A tyrosine stands next to a tryptophan on one helix of this target, a bacterial DNA topoisomerase type IA zinc finger domain-containing protein. Their rings, together with nearby aliphatic and charged side chains, formed the site for a 79-residue helical minibinder. Every structure and every effect on binding described here was predicted by computation, not measured.

Target sequence: MKRKSNRGKVWNPRGTSGQVRCHCGCPAVLRSAEGICRTYRPGAKVYVCSGYPACDSFVMAHPGTLEPMGTLAPPGLRRLRYEAHQQFDQLHKSGLMTRREAYQWLSYTTQAPMSHAHIGHLGEYYCRVVIRESRKLLAQRTGAA

Starting binder sequence: MTFFERLKREFKRAIKRKYKASDEEAEEVYEAMKLLGLLGAEAQEGPEAVFKALKKAAKKPKTKKARRKLRVFRRLLRR

Computed backbone of the complex, before any changes:
């Protein structure tokens, strides 16, 4: 059986041309989150597929730098990334590990170098791995150390 | 003691027990686990999952660095 090398794993949103592109091949457009995202901070920006609404894929931009926070994601992947974030954040918020250790753990768990160990870059497969493995760790803890 | 410090202590103990390794040998095997990225899902599954992955890597190392890091483990397997 092949290793789970998923087509949806880490994808560089800048591509080789430096332009941010959707998985579908269309360029992304940087625009206001208003009308795209259900919830957002005032002034928030998103990279949206230029084929929107037929291709409903986007990713938030960092507030200061306006760099994409990951790869553009359709609704299903966005839901998985949201769940993965919730479980992953609990690793350090619960006191099980430090924040630095959580990112080291993410790097090991997704087989990515530290520079690419971010949930916003994960495809469906690794989102599911992160969700599963984070839940295992949280279920195994026996209370405060 | 942090999460990975506890994990290291746990796995060094397991290595010493299974392979009759010295502390120094267990340290080297742990460093191989770290290089190979086995401190996530495999470590959480338990020592046997890690040892299986180490044996597989020892047979077919992907890099020269991995081959060197697995030298101590290969020696322990032969004993």
């Amino acid at each position: 059986m092949k290793r789970k090398s998923n087509r949806g794993k880490v994808w560089n949103p800048r591509g080789t041309s430096g332009q941010v592109r959707c998985h579908c091949g269309c360029p992304a457009v940087l625009r206001s989150a208003e009308g795209i995202c259900r919830t957002y901070r005032p002034g928030a920006k998103v990279y949206v597929c230029s084929g929107y609404p037929a291709c409903d894929s986007f990713v938030m931009a960092h507030p200061g730098t306006l760099e994409p926070m990951g790869t553009l994601a359709p609704p299903g992947l966005r839901r998985l990334r949201y769940e993965a974030h919730q479980q992953f954040d609990q690793l350090h918020k619960s006191g099980l590990m430090t924040r630095r250790e959580a990112y080291q753990w993410l790097s090991y768990t997704t087989q990515a170098p530290m520079s690419h160990a971010h949930i916003g870059h994960l495809g469906e497969y690794y989102c599911r791995v992160v969700i599963r493995e984070s839940r295992k760790l949280l279920a195994q803890r026996t209370g405060a150390a | 003691m942090t999460f990975f410090e506890r994990l290291k202590r746990e796995f060094k103990r397991a290595i010493k027990r299974k392979y009759k390794a010295s502390d120094e040998e267990a340290e080297e095997v742990y460093e191989a686990m770290k290089l190979l990225g086995l401190l996530g899902a495999e470590a959480q599954e338990g020592p046997e999952a890690v040892f299986k992955a180490l044996k597989k890597a020892a047979k077919k190392p992907k890099t020269k660095k991995a081959r060197r890091k697995l030298r101590v483990f290969r020696r322990l397997l032969r004993r």

The tyrosine was target Y108. Its helix also carried E101, Q104, W105 and T109, just after a loop bearing L96 and M97. Another helical stretch of the target supplied E133, K136, L137 and Q140.

In the starting model, binder T2 and the backbone of F3 and F4 formed hydrogen bonds with target E101, and binder R6 formed one with the backbone of target L96. Farther along the binder, L39 lay against target Y108, A41 against E133 and Q44 against L137. Each step made one or more replacements in the running best, which was initially this design.

Step 1, F4->H, came out far behind in the prediction. In the binder's first helix, F4 had rested against target E101, Q104, W105 and Y108. Histidine keeps a flat ring but is smaller and more polar, so it probably covered this partly aromatic surface less well. The variant could not be placed reliably on the target.

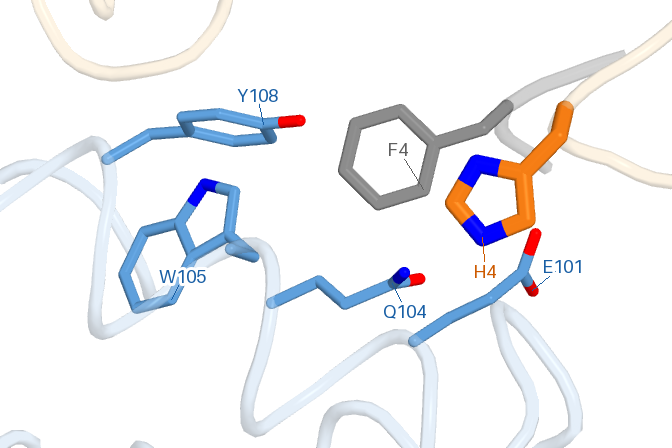
F4->H, overlaid on the earlier pose beside target E101, Q104, W105 and Y108, with the old side chain gray, the new one orange and target residues blue. Only one of the repeated predictions is pictured each time, with dashes for its possible hydrogen bonds; some don't hold up in repeat predictions, and the text doesn't count them.

In step 2, L39->R/K56->R scored far below the running best. Binder L39 reached target Y108 from a loop, while K56, in the fourth helix, had no lasting contact with the target. No dependable binding arrangement emerged. Putting a charge in place of a hydrophobic contact seemed the likelier cause, although the replacements were not separated.

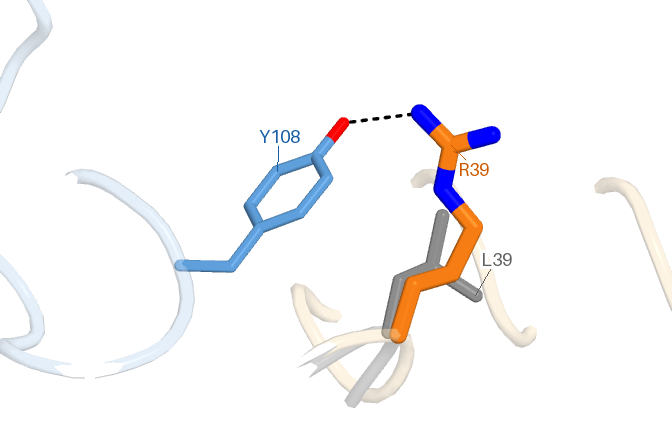
L39->R near target Y108.

Predicted binding was greatly reduced by L39->V/Q44->R in step 3. Valine is hydrophobic but shorter than leucine, and may have fallen short of target Y108. In the binder's third helix, arginine put a long, charged side chain where Q44 had met target L137. Either could have explained why the model of the complex became uncertain.

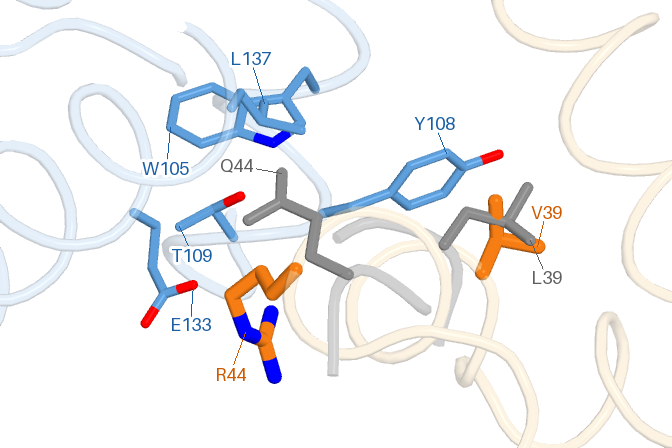
Q44->R and L39->V with target W105, Y108, T109, E133 and L137.

Step 4 made the replacement K34->Y, which was expected to hurt binding. K34, in the binder's second helix, had only grazed target Y108. A tyrosine might in principle stack on that ring, but the variant had no reliable position on the target, and so slight an original contact did little to explain the loss.

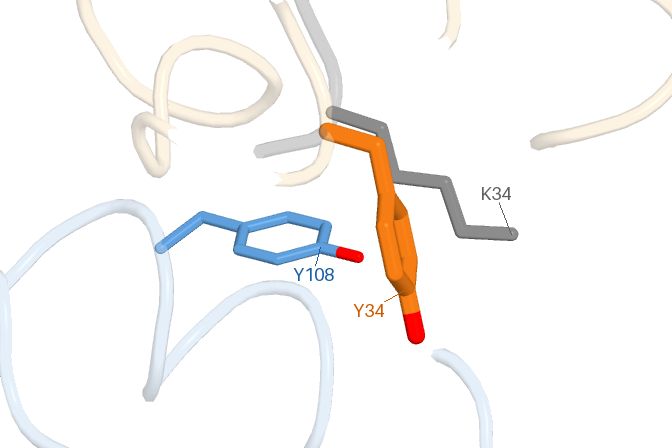
K34->Y beside target Y108.

With T2->K/F3->N, step 5 fell far behind in the prediction, and the binding arrangement was left in doubt. Binder T2 had hydrogen-bonded to target E101, while the F3 ring had covered L96, M97 and L137. Lysine could complement the charge of E101 but lacks threonine's short hydroxyl side chain, and asparagine offers little to a hydrophobic patch. Both changes may have contributed.

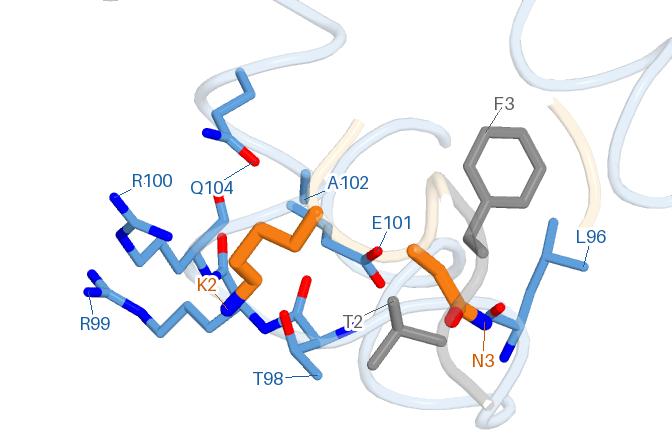
F3->N and T2->K, overlaid on the earlier pose near target L96, R100, E101 and Q104.

A41->R, in step 6, scored far below the running best. A41, in the binder's third helix, sat against target E133, so a salt bridge might have seemed within reach. Instead, the variant could not be docked with any certainty. The likely lesson was one of space: where a methyl group already meets the target, arginine may not fit, whatever its charge.

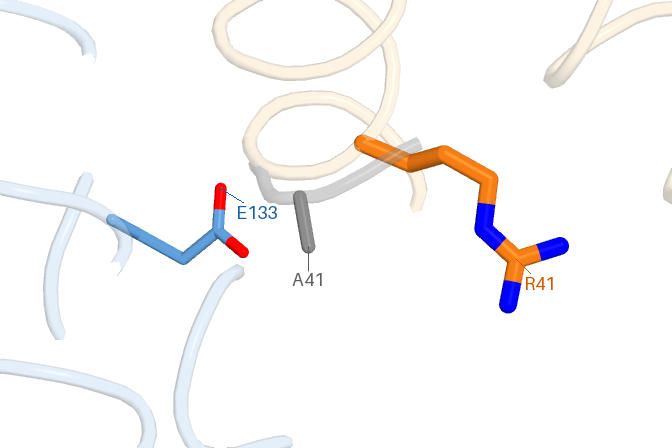
A41->R, overlaid on the earlier pose next to target E133.

In step 7, K34->E improved predicted binding. Whereas lysine had only brushed target Y108, glutamate lay against it and formed a hydrogen bond with it. A carboxylate is a good acceptor for a tyrosine hydroxyl, which offered a plausible reason for the gain. This variant became the running best.

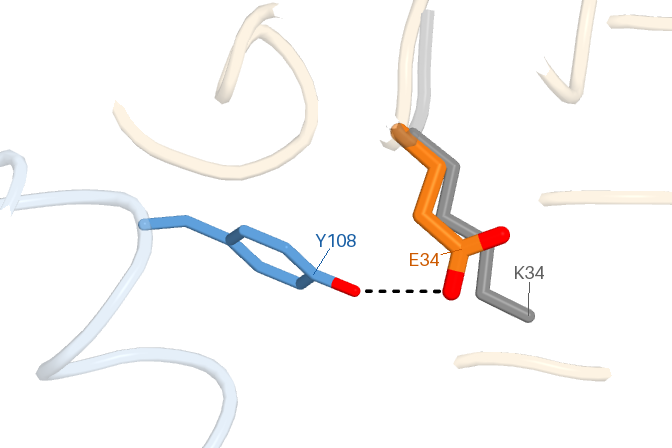
K34->E beside target Y108.

Step 8 combined F3->Y/A41->P/Q44->S and came out far ahead in the prediction. Binder Y3 kept the contacts with target L96 and M97 and the backbone hydrogen bond to E101, but no longer reached L137. P41 touched target T109 as well as E133. Binder Q44, which in the running best had hydrogen-bonded to W105 and E133 and rested on L137, gave way to a serine that only skimmed E133, L137 and Q140. Binder E34 also lost its hydrogen bond and close contact with Y108.

These mostly lost contacts did not explain so large a gain. Compact residues at 41 and 44 may have let the third helix settle better, but no single replacement could be credited. All three were carried forward.

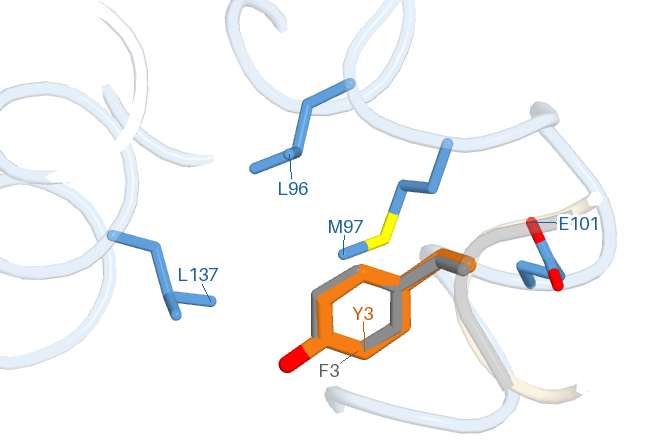
F3->Y with target L96, M97, E101 and L137.

Y3->H/F4->V/L39->M, in step 9, was expected to hurt binding severely. Binder Y3 had covered target L96 and M97, F4 had met W105 and its neighbors, and L39 had leaned on Y108. A more polar ring, a short branched side chain and a more flexible one altered all these contacts together. No credible complex was obtained, and the individual costs remained unknown.

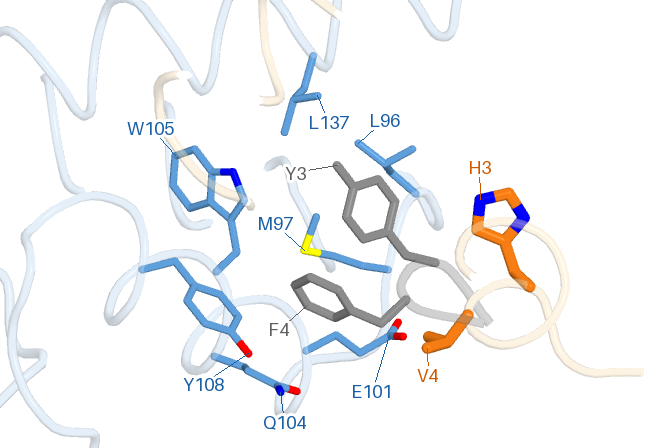
Y3->H and F4->V, overlaid on the earlier pose near target L96, M97, E101, W105 and Y108.

In step 10, Y3->F/F4->H/E34->M scored far below the running best, again without a trustworthy placement. Phenylalanine at binder position 3 had been tolerated earlier, and E34 now made only a glancing contact with target Y108. Suspicion therefore fell mainly on histidine at position 4, which had been costly by itself in step 1.

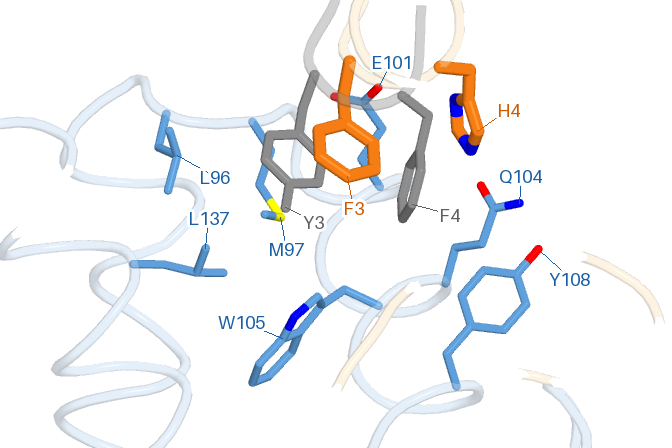
Y3->F and F4->H, overlaid on the earlier pose near target L96, M97, E101, W105 and Y108.

Predicted binding dropped sharply with F4->D/E45->D in step 11, and the binder's position became uncertain. Aspartate at 4 removed the ring from target W105 and Y108 and brought a negative charge near E101. In the binder's third helix, E45 had formed a salt bridge with target K136, which the shorter aspartate may have struggled to reach.

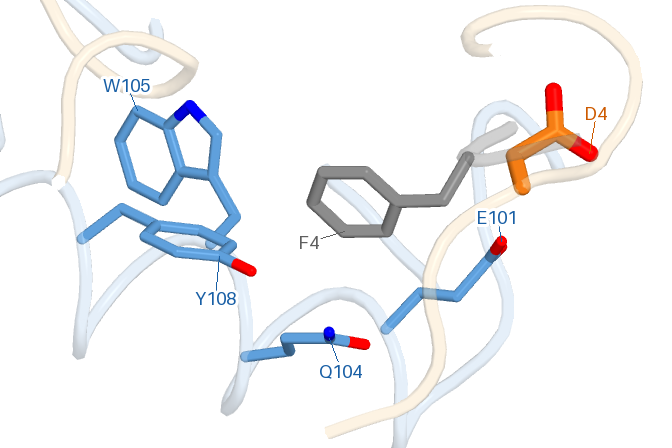
F4->D, overlaid on the earlier pose beside target E101, Q104, W105 and Y108.

Step 12, P41->A/K62->P, scored above the running best. Restoring alanine at binder position 41 gave up the contact with target T109 but kept that with E133, and binder S44 gained a hydrogen bond to E133. Position 62 lay in a binder loop and had no persistent target contact as either residue. The new bond may have helped, or proline may have stiffened the loop. Both replacements entered the running best.

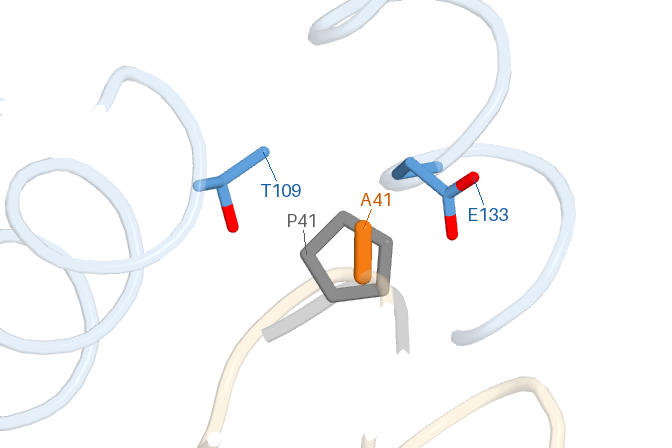
P41->A with target T109 and E133.

F4->R/G40->S put step 13 far behind in the prediction. Arginine can pair with glutamate or lie over an aromatic ring, yet no reliable complex formed with it in place of binder F4. G40, in a binder loop, had lightly touched target W105, Y108 and T109, where even serine might have been crowded. The two effects could not be told apart.

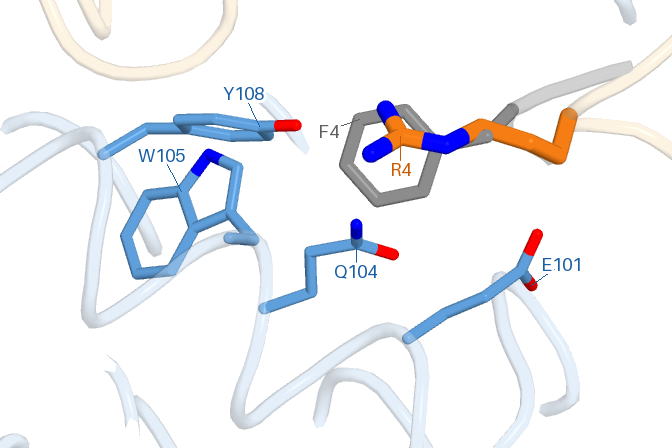
F4->R, overlaid on the earlier pose beside target E101, Q104, W105 and Y108.

In step 14, E10->Q/G37->A greatly reduced predicted binding. Position 10, in the binder's first helix, made no regular target contact before or after, and alanine at loop position 37 grazed target Y108 just as glycine had. The contacts thus gave no explanation. Possibly the loop needed a backbone shape that glycine adopts more easily.

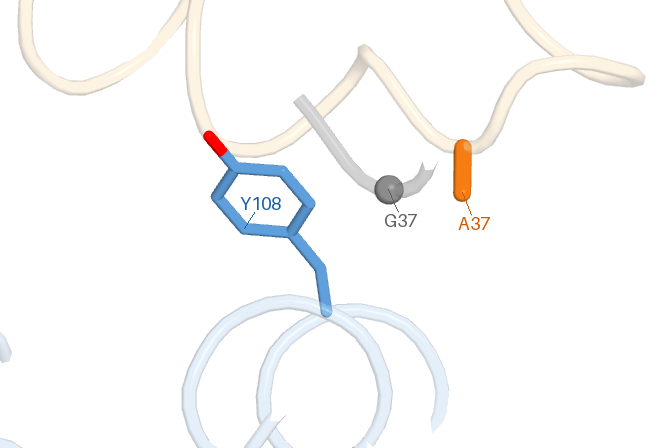
G37->A near target Y108.

L39->P, in step 15, was expected to hurt binding badly. Proline still lay against target Y108, and binder S44 even gained a backbone hydrogen bond to target Q140. Keeping a contact was apparently not enough: proline is shorter than leucine and constrains the backbone, so it may have fitted the tyrosine less well or strained the loop.

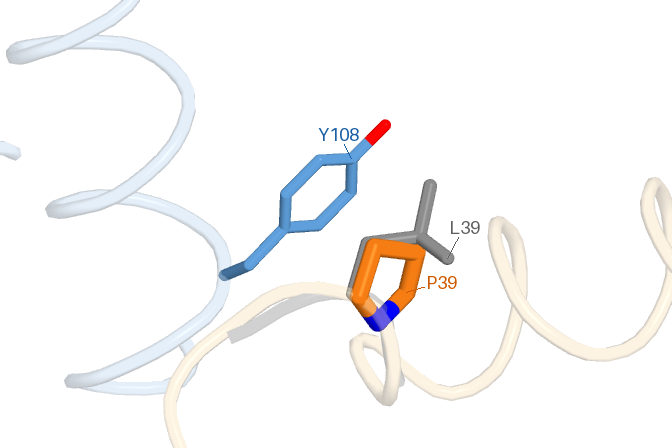
L39->P beside target Y108.

Step 16 introduced E10->D/A43->F and scored far below the running best. Neither binder position had a sustained target contact in either form, yet the binder shifted on the target. The effect was presumably indirect, since aspartate favors helices less than glutamate does, and a bulky ring in the third helix could disturb the binder's own packing.

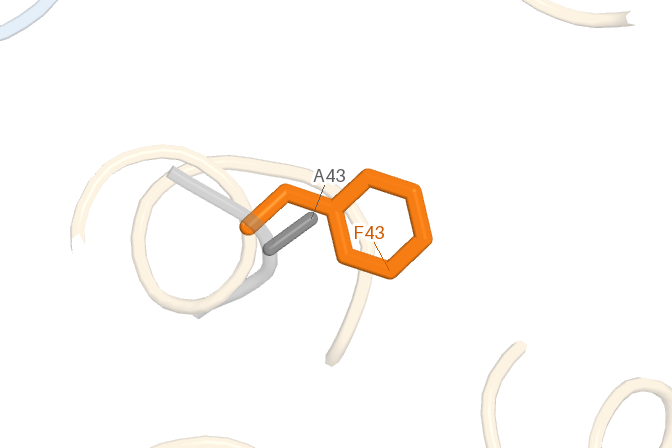
A43->F, with no target residue near enough to be shown.

With E34->R, step 17 came out behind in the prediction. Arginine made closer contact with target Y108 than glutamate had. Binder R6 also gained a hydrogen bond to the backbone of target L96, and binder S44 a backbone hydrogen bond to Q140. These additions did not account for the loss. Together with step 7, the result suggested that position 34 preferred a negative charge to a positive one, even without a bond to Y108.

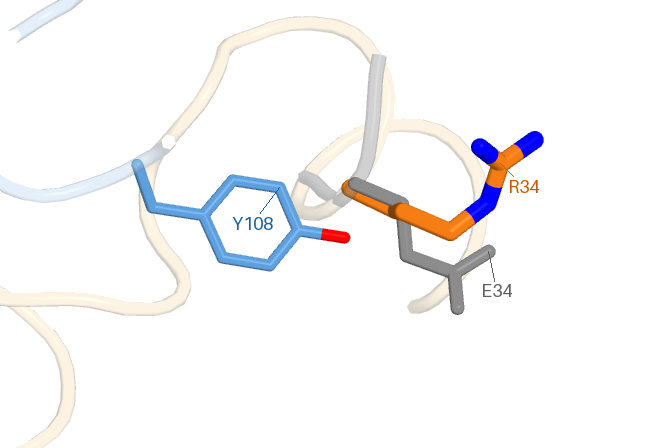
E34->R beside target Y108.

In step 18, F4->N/G40->S left predicted binding much reduced and the complex poorly defined. Asparagine was probably too small and polar to cover target W105 and Y108 as binder F4 had. Serine again added bulk at the loop glycine near those same rings, but it was never tried alone, so its share was unclear.

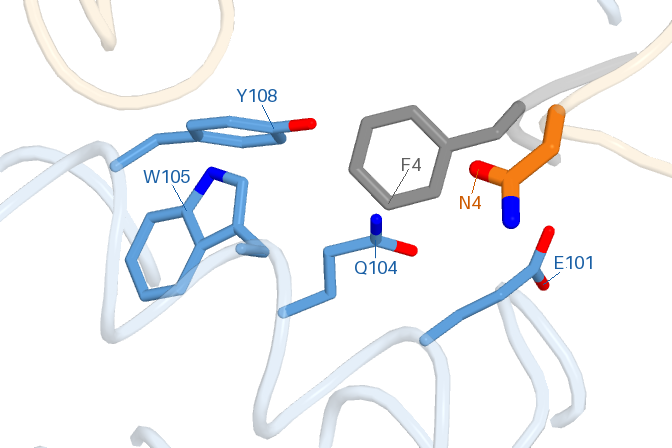
F4->N, overlaid on the earlier pose beside target E101, Q104, W105 and Y108.

Step 19, F4->W, scored far below the running best. Tryptophan preserved the aromatic character of the binder residue facing target E101, Q104, W105 and Y108, yet the variant could not be positioned with confidence. Since both the smaller histidine and the larger tryptophan had fared poorly as single replacements, this spot appeared to select for phenylalanine's size and shape as well as its hydrophobicity.

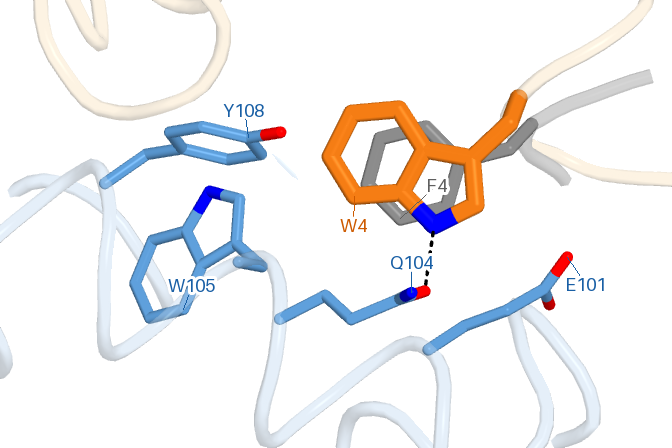
F4->W beside target E101, Q104, W105 and Y108.

The best design overall was that of step 12, which differed from the start by F3->Y/K34->E/Q44->S/K62->P. It came out far ahead of the starting design in the prediction, and its interface was modelled with confidence.

Final binder sequence: MTYFERLKREFKRAIKRKYKASDEEAEEVYEAMELLGLLGAEASEGPEAVFKALKKAAKKPPTKKARRKLRVFRRLLRR

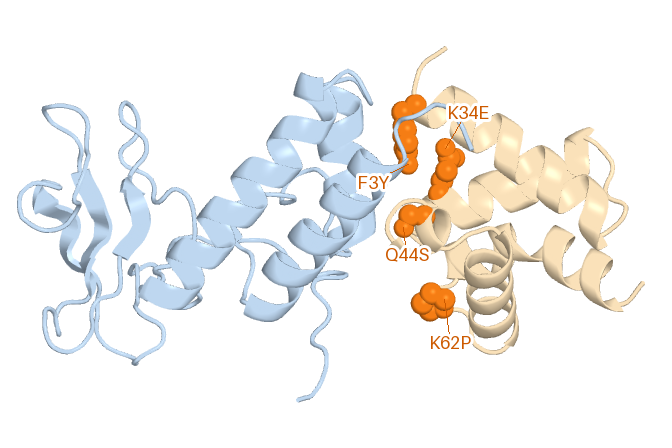
The final complex, with the target pale blue, the binder pale orange and the side chains that differ from the start as orange spheres.

For this target, the predictions favored phenylalanine at binder position 4, set against E101, Q104, W105 and Y108. Every variant that replaced it fell far behind. Beside it, they favored an aromatic ring at position 3 over target L96 and M97, tyrosine in the best design, with T2 and the backbone of residues 3 and 4 hydrogen-bonding to E101. Around target Y108, the preferred binder residues were leucine at 39 and glutamate at 34. Facing target E133, they were a small alanine at 41 and a hydrogen-bonding serine at 44, with E45 supplying a salt bridge to K136.

The predictions argued against arginine at 41, tyrosine or arginine at 34, and proline at 39. Less firmly, because those replacements came in pairs, they discouraged adding side chains to the loop glycines at 37 and 40 or bulk at 43. Throughout, they appeared to favor side chains that fitted the available space over larger ones that promised extra contacts.